# Fitting a helical minibinder to a hemerythrin-like protein

The chemical problem at this site was how to cover a helical surface that mixed leucine, methionine and alanine with arginine, lysine and acidic side chains. A binder had to bury the greasy parts without leaving nearby charges stranded. The target was a hemerythrin-like domain-containing protein from Sphingomonas, possibly just one domain of it, and the binder had 65 residues.

Target sequence: MPQTLEAYHAEIEAMIVEGEGVVAARDPATAKHLKRRVADSMLLVASYQLFVHRQVFAPLLGQADPALRARVNEVKVECIALTEDLRFNVKDFLADETPLDWDLTAAKMAWFNGRLKKHIADVRQLMSPDLSDKQHAALIARRTGAVGPVAA

Starting binder: MSREEAAAFFKTVIRLAFSDDDDDGDEEDEDYRYSLFEKTVKVSKEDPELYELFKNTFLEYWLNN

The predicted pose of the binder on its target:
């Protein structure tokens, strides 16, 4: 399990590259492995959702800045929508027992991966130096996994 | 621990992490649920059979909720 925002983003970006490579190869022998890869990807994405809600969105929403709160809520809504779209698409994909439609799979994967890359960029912007010093310091502490004075 | 006991534990951990029933829950309780989920995944990865069981348990829960 990744423990920092950057570690999560690195794993997700690797997942994207690997998944697109498997589909691009169009090897019928890998179709079974593709279903397993897609299933494993759901755990990573769901874990990412838990992480960003706890370590990014919640701390930022605790701030008093109304403009920042509105932006954080927009990104949070997209995170939820992305996760739900993944769930529905994967459910359909895994339930489909017909031979793999490589063109359709590649198109759906590209669509979802594009949304996911944009979402990652949006989360990174919330962590940008354009935030107030207090907000920025709190986010930095969470990104490093620091447990200093807040250890219980 | 039997496979059945491990699967039941995994389901509980997953349900606690992803349940929507706690709208205004205690922050410490939310930290506990997240920490338990994170630790459970980490430990399960040390045994390929346990990790496979965890992934399958997660998939079944998540696709049906």
């Amino acid at each position: 399990m990744p423990q920092t925002l950057e570690a999560y983003h690195a794993e997700i970006e690797a997942m994207i590259v690997e998944g697109e490579g498997v589909v691009a190869a169009r090897d019928p022998a890998t179709a079974k492995h593709l279903k397993r890869r897609v299933a494993d990807s759901m755990l990573l994405v769901a874990s990412y959702q838990l992480f960003v809600h706890r370590q990014v969105f919640a701390p930022l929403l605790g701030q008093a800045d109304p403009a920042l709160r509105a932006r954080v809520n927009e990104v949070k809504v997209e995170c939820i929508a992305l996760t739900e779209d993944l769930r529905f698409n994967v459910k359909d994909f895994l339930a489909d027992e017909t031979p793999l439609d490589w063109d359709l799979t590649a198109a759906k994967m590209a669509w979802f991966n594009g949304r996911l890359k944009k979402h990652i960029a949006d989360v990174r912007q919330l962590m940008s130096p354009d935030l107030s010093d207090k907000q920025h310091a709190a986010l930095i502490a969470r990104r490093t996994g620091a447990v200093g004075p807040v250890a219980a | 621990m039997s496979r059945e006991e491990a699967a039941a534990f995994f389901k509980t951990v997953i349900r606690l992490a992803f349940s929507d029933d706690d709208d205004d829950g205690d922050e410490e309780d939310e930290d506990y649920r997240y920490s338990l989920f994170e630790k459970t995944v980490k430990v399960s990865k040390e045994d390929p059979e346990l990790y496979e069981l965890f992934k399958n348990t997660f998939l079944e829960y998540w696709l049906n909720n």

All structures and binding effects here were computed, not measured, and may be mistaken.

Initially, the binder's first two helices faced the region around target L50, while its third ran past target L43 and M42 toward K91. Every change below was made in the binder. Each variant was built on and compared with the parent sequence, meaning the best design up to that point, and its changes were kept only if it outperformed that parent.

## Y34→A / K55→L

The modelled interface improved, and this became the parent sequence. In helix 3, K55 had formed a salt bridge with target D40 but sat near the like charge of R36. Leucine lay against target R36, A39, D40 and L43, plausibly relieving repulsion while covering nonpolar surface. In helix 2, alanine gave up Y34's contacts with target L50 and F51 and only grazed R54. Neither change could be credited alone.

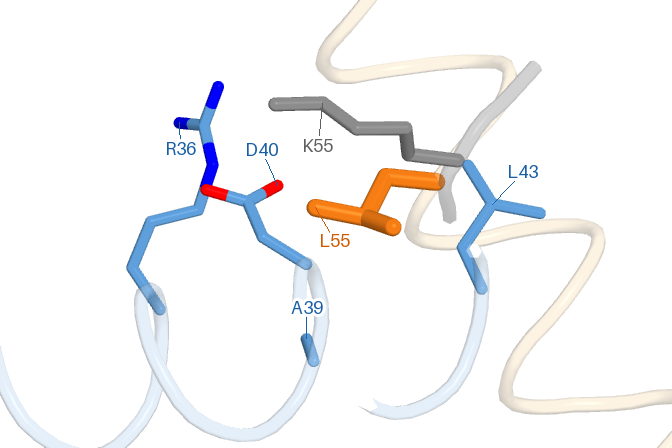
K55→L beside target R36, A39, D40 and L43, with the old side chain gray, the new one orange and target residues blue. Dashes in these pictures mark polar contacts in a single prediction; the description keeps to bonds found in a majority of the models.

## E38→Y / F54→K

This variant was predicted to bind far worse, and the model could not place it reliably. Binder E38 had only brushed target Y8 and S47, whereas binder F54 had rested on L43. Putting a charge against that leucine was a likely liability, though the bulky tyrosine may have contributed.

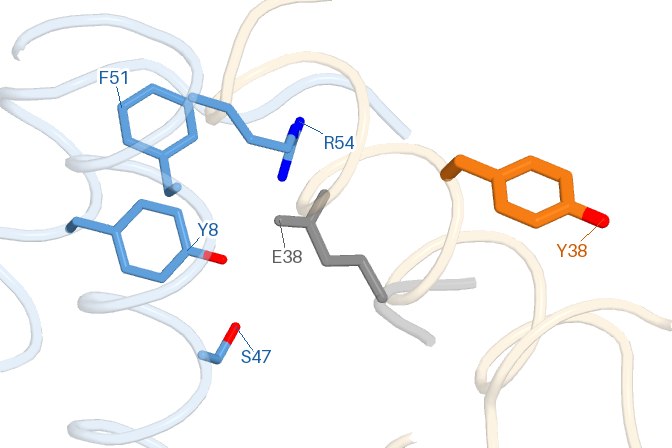
E38→Y near target Y8, S47, F51 and R54, with the variant overlaid on the parent's pose.

## F37→L / E38→I / K42→E

The modelled interaction got much weaker. Binder F37 had spanned target L43, S47 and L50, but leucine hardly reached L50. The new I38 met target M1, which E42 also skimmed. Those contacts at the target's terminus apparently could not replace an aromatic ring lying across its helix.

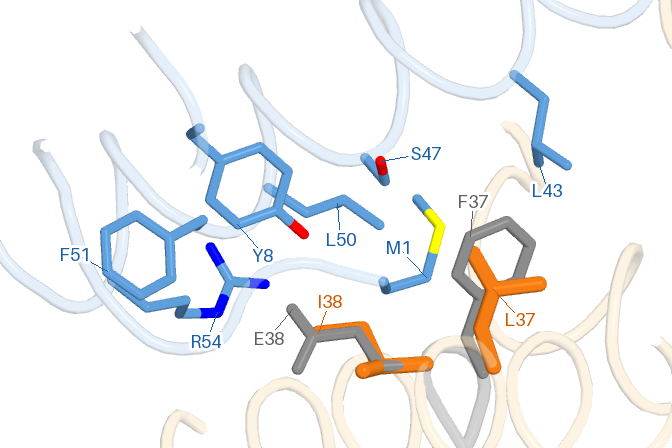
F37→L and E38→I with target M1, Y8, L43, S47, L50, F51 and R54.

## A34→W / L55→Y

By the model, this pair was far less likely to bind, with no dependable binding arrangement. A34 had sat at the fringe of target R54, and L55 had fitted among R36, A39, D40 and L43. Both replacements added bulk, so crowding was plausible, particularly at the already well-surrounded position 55.

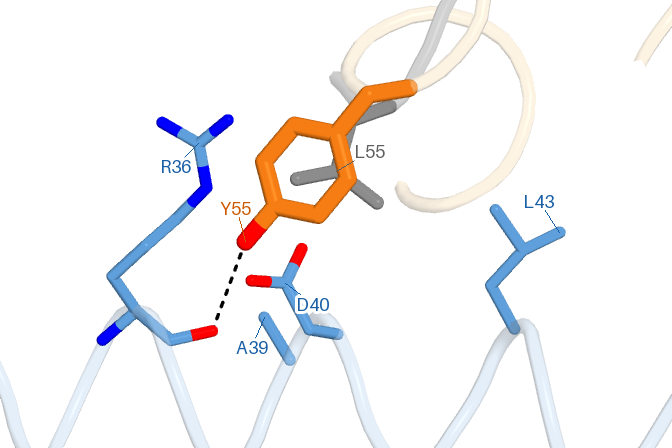
L55→Y among target R36, A39, D40 and L43.

## D21→L / W62→Q

The modelled interface deteriorated sharply. Binder W62 had covered target M42, A46, T83, L86 and R87. Glutamine kept only M42 and R87, with a backbone hydrogen bond to the latter, and binder L59 and L63 also lost contacts. L21, in a loop, reached target Q49, but that seemed poor compensation for the tryptophan's broad face.

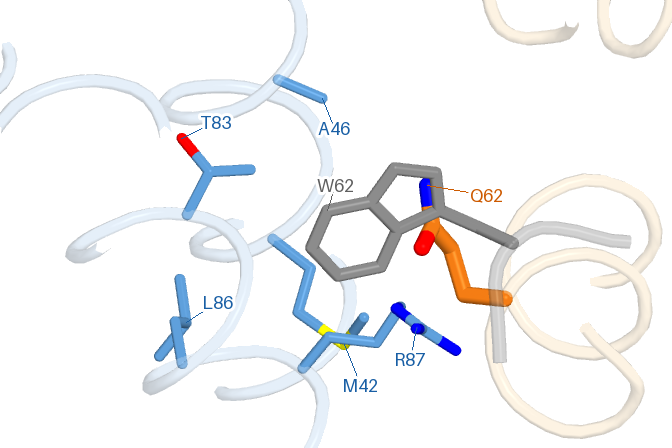
W62→Q beside target M42, A46, T83, L86 and R87.

## F37→V / L55→Y / N65→E

Predicted binding was far worse, and no trustworthy complex emerged. Valine was probably too short to reproduce F37's reach across target L43, S47 and L50, while tyrosine again replaced the well-seated L55. The terminal N65 had only grazed target R87, making it the least obvious suspect.

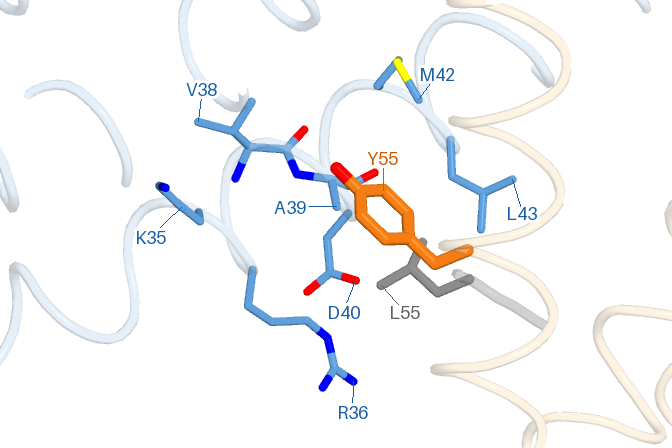
L55→Y with target K35, R36, V38, A39, D40, M42 and L43, the variant superimposed on the parent's pose.

## L55→I / N65→F

Here the modelled interaction weakened greatly. Isoleucine retained target A39 and L43 but lost leucine's contacts with R36 and D40. F65, like the asparagine before it, scarcely met target R87. This suggested that shape mattered at position 55, since isoleucine is similarly greasy but branches closer to the backbone. An effect of F65 could not be excluded.

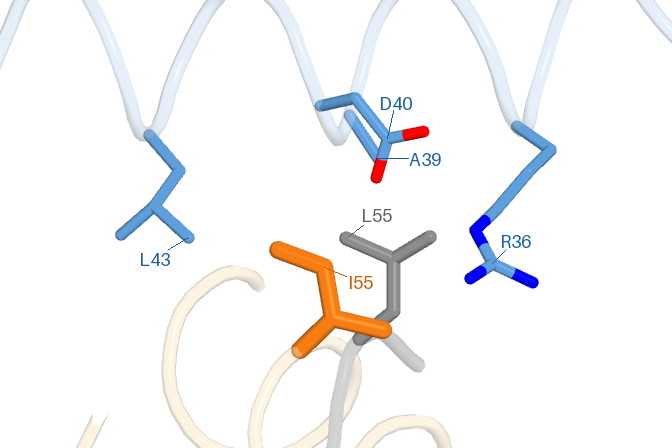
L55→I facing target R36, A39, D40 and L43.

## A17→L / W62→F

The variant was much less likely to bind, by the model, which found no convincing placement. Binder A17 had lightly touched target L50, and leucine may have been too large there. Phenylalanine also offered less surface than W62 to the patch around target M42 and R87. The two effects could not be separated.

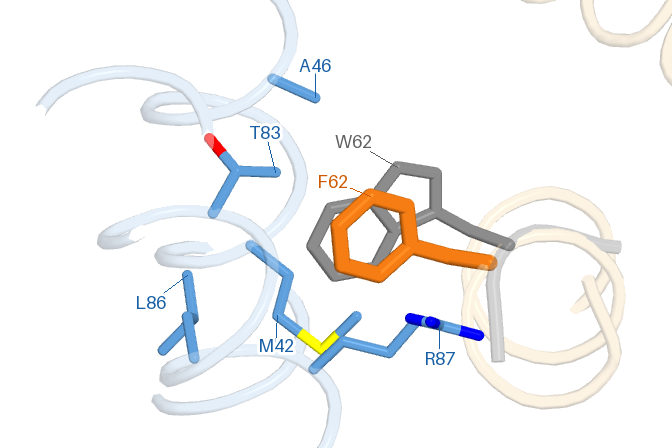
W62→F with target M42, A46, T83, L86 and R87.

## F37→Y / L63→F

The modelled interaction got stronger, and both changes entered the parent sequence. Y37 stayed against target S47 and L50 and added a hydrogen bond to S47, although it left L43. F63 kept leucine's contacts with target R87, V90 and K91, extended to L94 and made a backbone hydrogen bond to K91. A hydroxyl beside serine and a larger ring over nonpolar surface were both plausible gains.

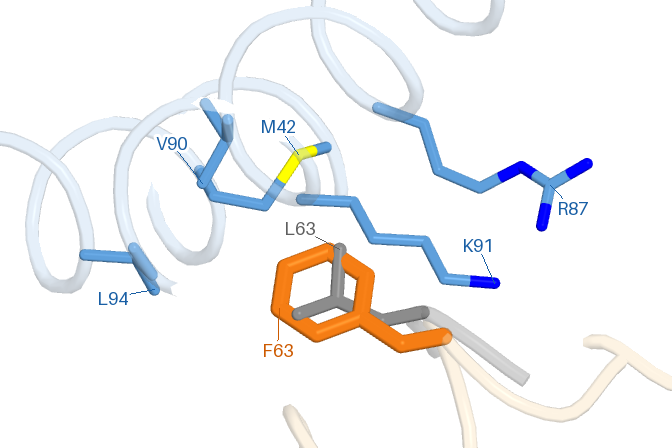
L63→F near target M42, R87, V90, K91 and L94.

## D22→N / W62→E

This pair was predicted to bind much worse. E62 formed a salt bridge with target R87 and a backbone hydrogen bond to K91, but lost tryptophan's contact with A46. Binder F63 also slipped off target R87 and V90, and Y37 lost its hydrogen bond. Position 22 stayed clear of the target throughout. Charge pairing apparently could not substitute for aromatic coverage.

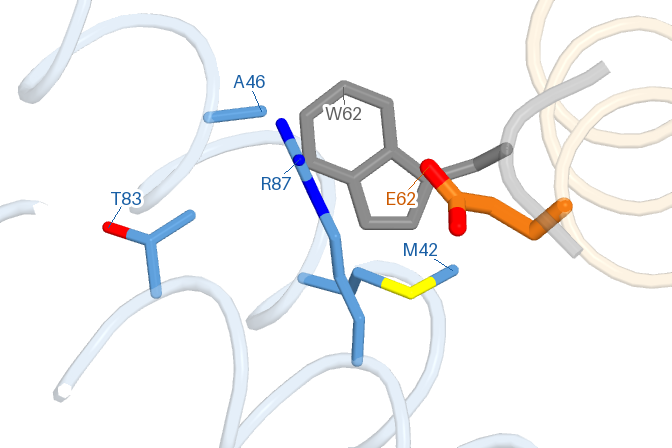
W62→E beside target M42, A46, T83 and R87.

## F18→L / D20→G / L50→D

Binding prospects fell steeply in the model, leaving no reliable pose. Binder F18 had covered target A46 and L50, which leucine might not reach. Binder D20 and L50 had no lasting target contacts, but a flexible glycine in the loop or an aspartate in helix 3 could have unsettled the fold.

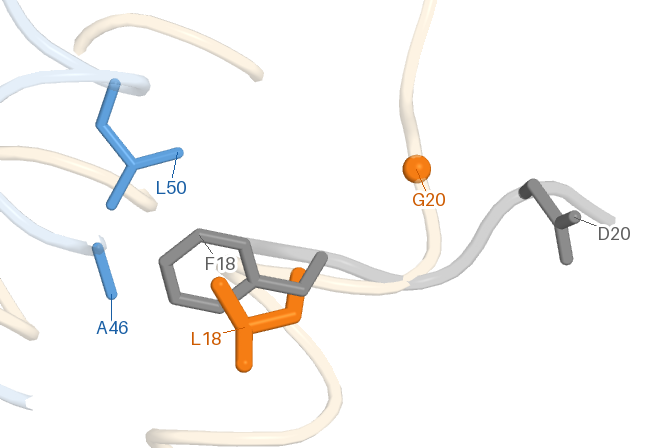
F18→L and D20→G with target A46 and L50.

## E30→K / W62→E

The modelled interface deteriorated severely, and the binder's position was uncertain. Glutamate again removed the ring that had covered target M42, A46 and R87. Binder E30 had no persistent contact in this parent, so the repeated change at position 62 was the more evident suspect.

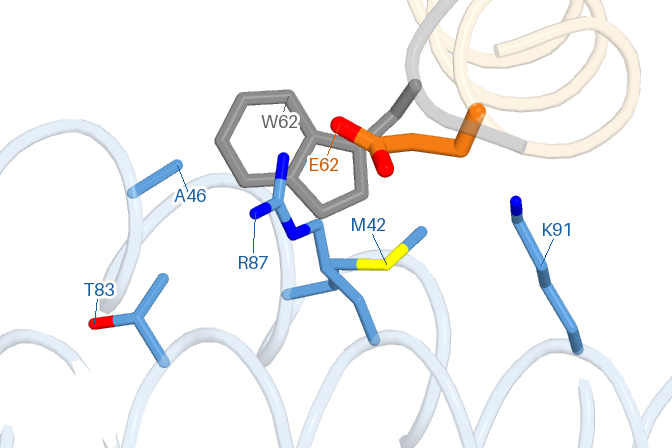
W62→E with target M42, A46, T83, R87 and K91.

## Y32→A / V41→L / W62→Y

This variant was predicted to bind better and became the parent sequence. Y62 preserved tryptophan's contacts with target M42, A46 and R87, though not its backbone hydrogen bond. L41 traded valine's contact with target M1 for glancing ones with L43 and S47, and position 32 remained off the interface. The contacts did not explain the gain, but tyrosine evidently could fill the aromatic role at 62.

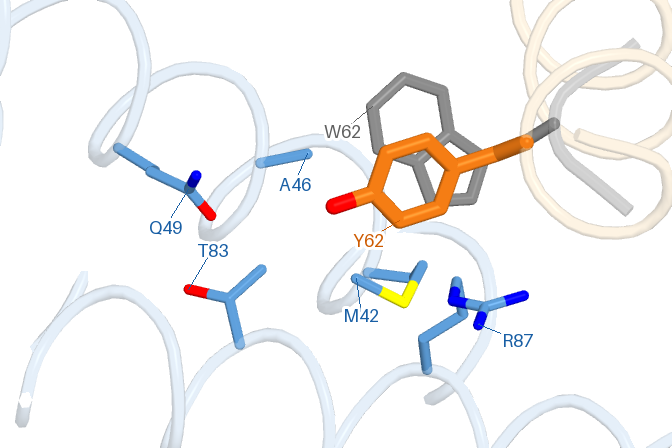
W62→Y against target M42, A46, Q49, T83 and R87.

## E27→M / K42→I

The modelled interaction got weaker. Binder E27 had made a backbone hydrogen bond with target R54, whereas methionine merely brushed A58. I42 sat more firmly against target M1 than lysine had, and binder Y62 gained T83. Losing the bond and an acidic group near R54 may have outweighed those additions.

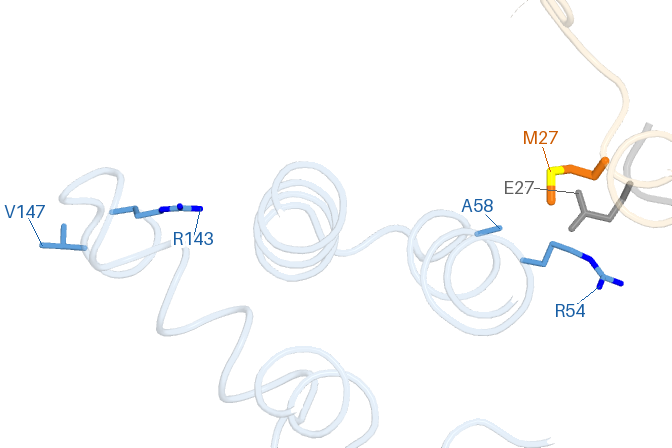
E27→M near target R54, A58, R143 and V147.

## D21→L / E38→D

By the model, the variant was less likely to bind. In this parent, binder E38 hydrogen-bonded to target Y8, and aspartate, one methylene shorter, only just reached it. L21 gained contacts with target L50 and H53, yet these did not rescue the design. Side-chain length at 38 was a reasonable explanation, although the loop change could also have been costly.

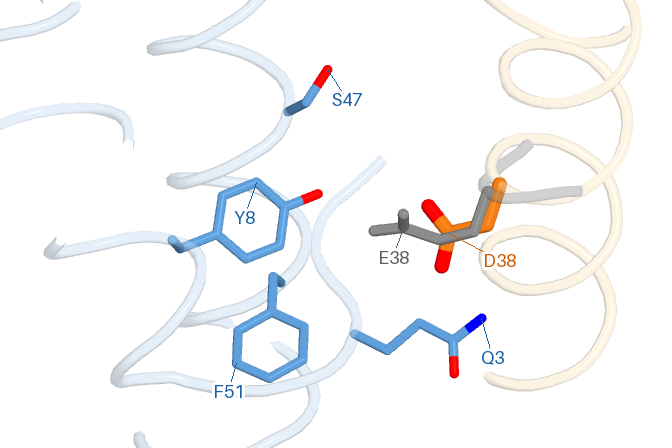
E38→D with target Q3, Y8, S47 and F51.

## D22→N / E28→A / E30→K

The modelled interface deteriorated. Binder E30 now had a salt bridge with target R54, which lysine abolished, and Y37 also lost its hold on target S47. Positions 22 and 28 made no sustained contact before or after. All three changes removed negative charge, which probably made this region a poorer partner for the arginine.

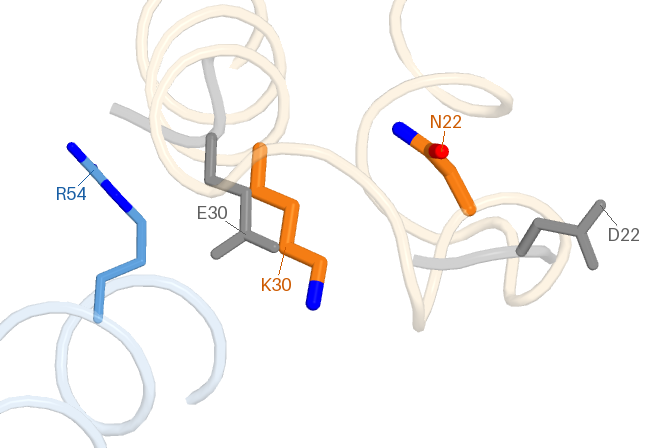
E30→K and D22→N with target R54.

## F18→M / K42→R / F54→H

The model predicted far worse binding and settled on no credible complex. Binder F18 had covered target A46 and L50, and binder F54 had covered L43. Flexible methionine and polar histidine plausibly served those surfaces less well. K42 had only skimmed target M1, so its conservative replacement seemed less important.

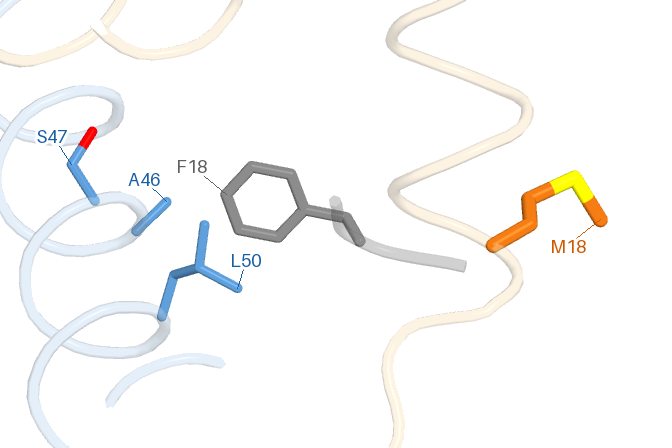
F18→M near target A46, S47 and L50, with the variant laid over the parent's pose.

## F18→L / D21→L

The modelled interaction became much weaker. L18 lost phenylalanine's contacts with target A46 and L50 and found no others, while the previously unengaged position 21 met target Q49 and H53. This pointed to a need for the ring at 18, with the caveat that every variant carrying L21 had also fared worse.

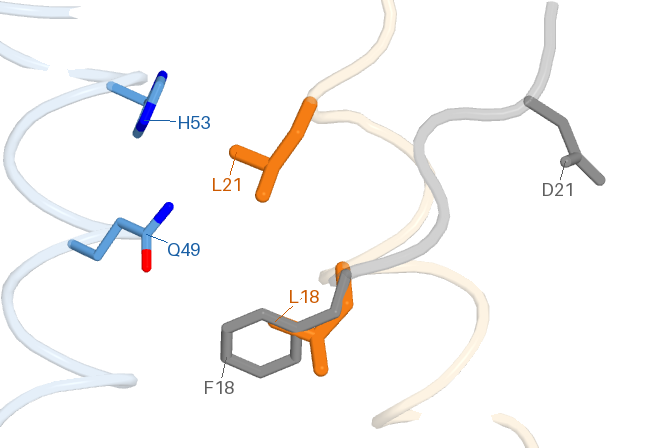
D21→L and F18→L with target Q49 and H53, the parent binder overlaid on the variant's pose.

## The best design and what the target wanted

The best design carried Y32→A / Y34→A / F37→Y / V41→L / K55→L / W62→Y / L63→F. It was predicted to bind far better than the starting binder, and the model was confident in its interface.

Final binder: MSREEAAAFFKTVIRLAFSDDDDDGDEEDEDARASLYEKTLKVSKEDPELYELFLNTFLEYYFNN

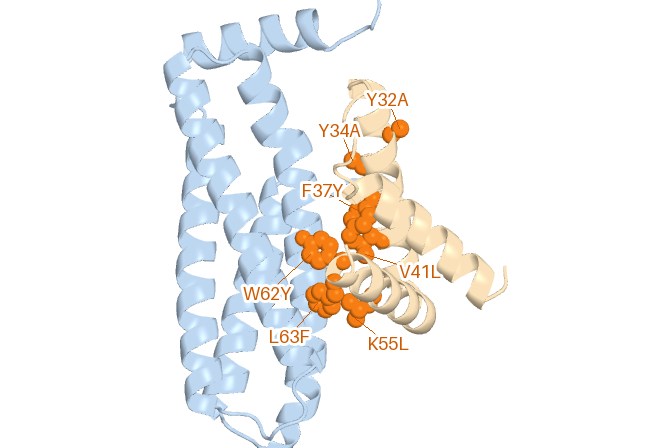
The whole final complex, with the target pale blue, the binder pale orange and side chains that differ from the start as orange spheres.

The predictions favored a nonpolar center built largely from aromatic rings. Binder F18 covered target A46 and L50, Y37 lay on L50 while hydrogen-bonding to S47, and F54 and F58 met L43. Leucine suited position 55, between target R36 and L43. Position 62 favored tryptophan or tyrosine over target M42, A46 and R87, and F63 extended the coverage to V90, K91 and L94.

Around that center, the modelled interface relied on matched polar partners. Binder E27, E30 and D31 gathered at target R54, while binder E38 paired with target Y8, K45 with E11, Y51 with D40 and E52 with R36.

The predictions argued against smaller or nonaromatic side chains at 18 and 37, a polar residue at 54, tyrosine or isoleucine at 55, and glutamine or glutamate at 62. They also disfavored shortening E38 or removing acids near target R54. Because changes always came in groups, these preferences were inferences, but added contacts at the rim never made up, in the model, for losing a central ring.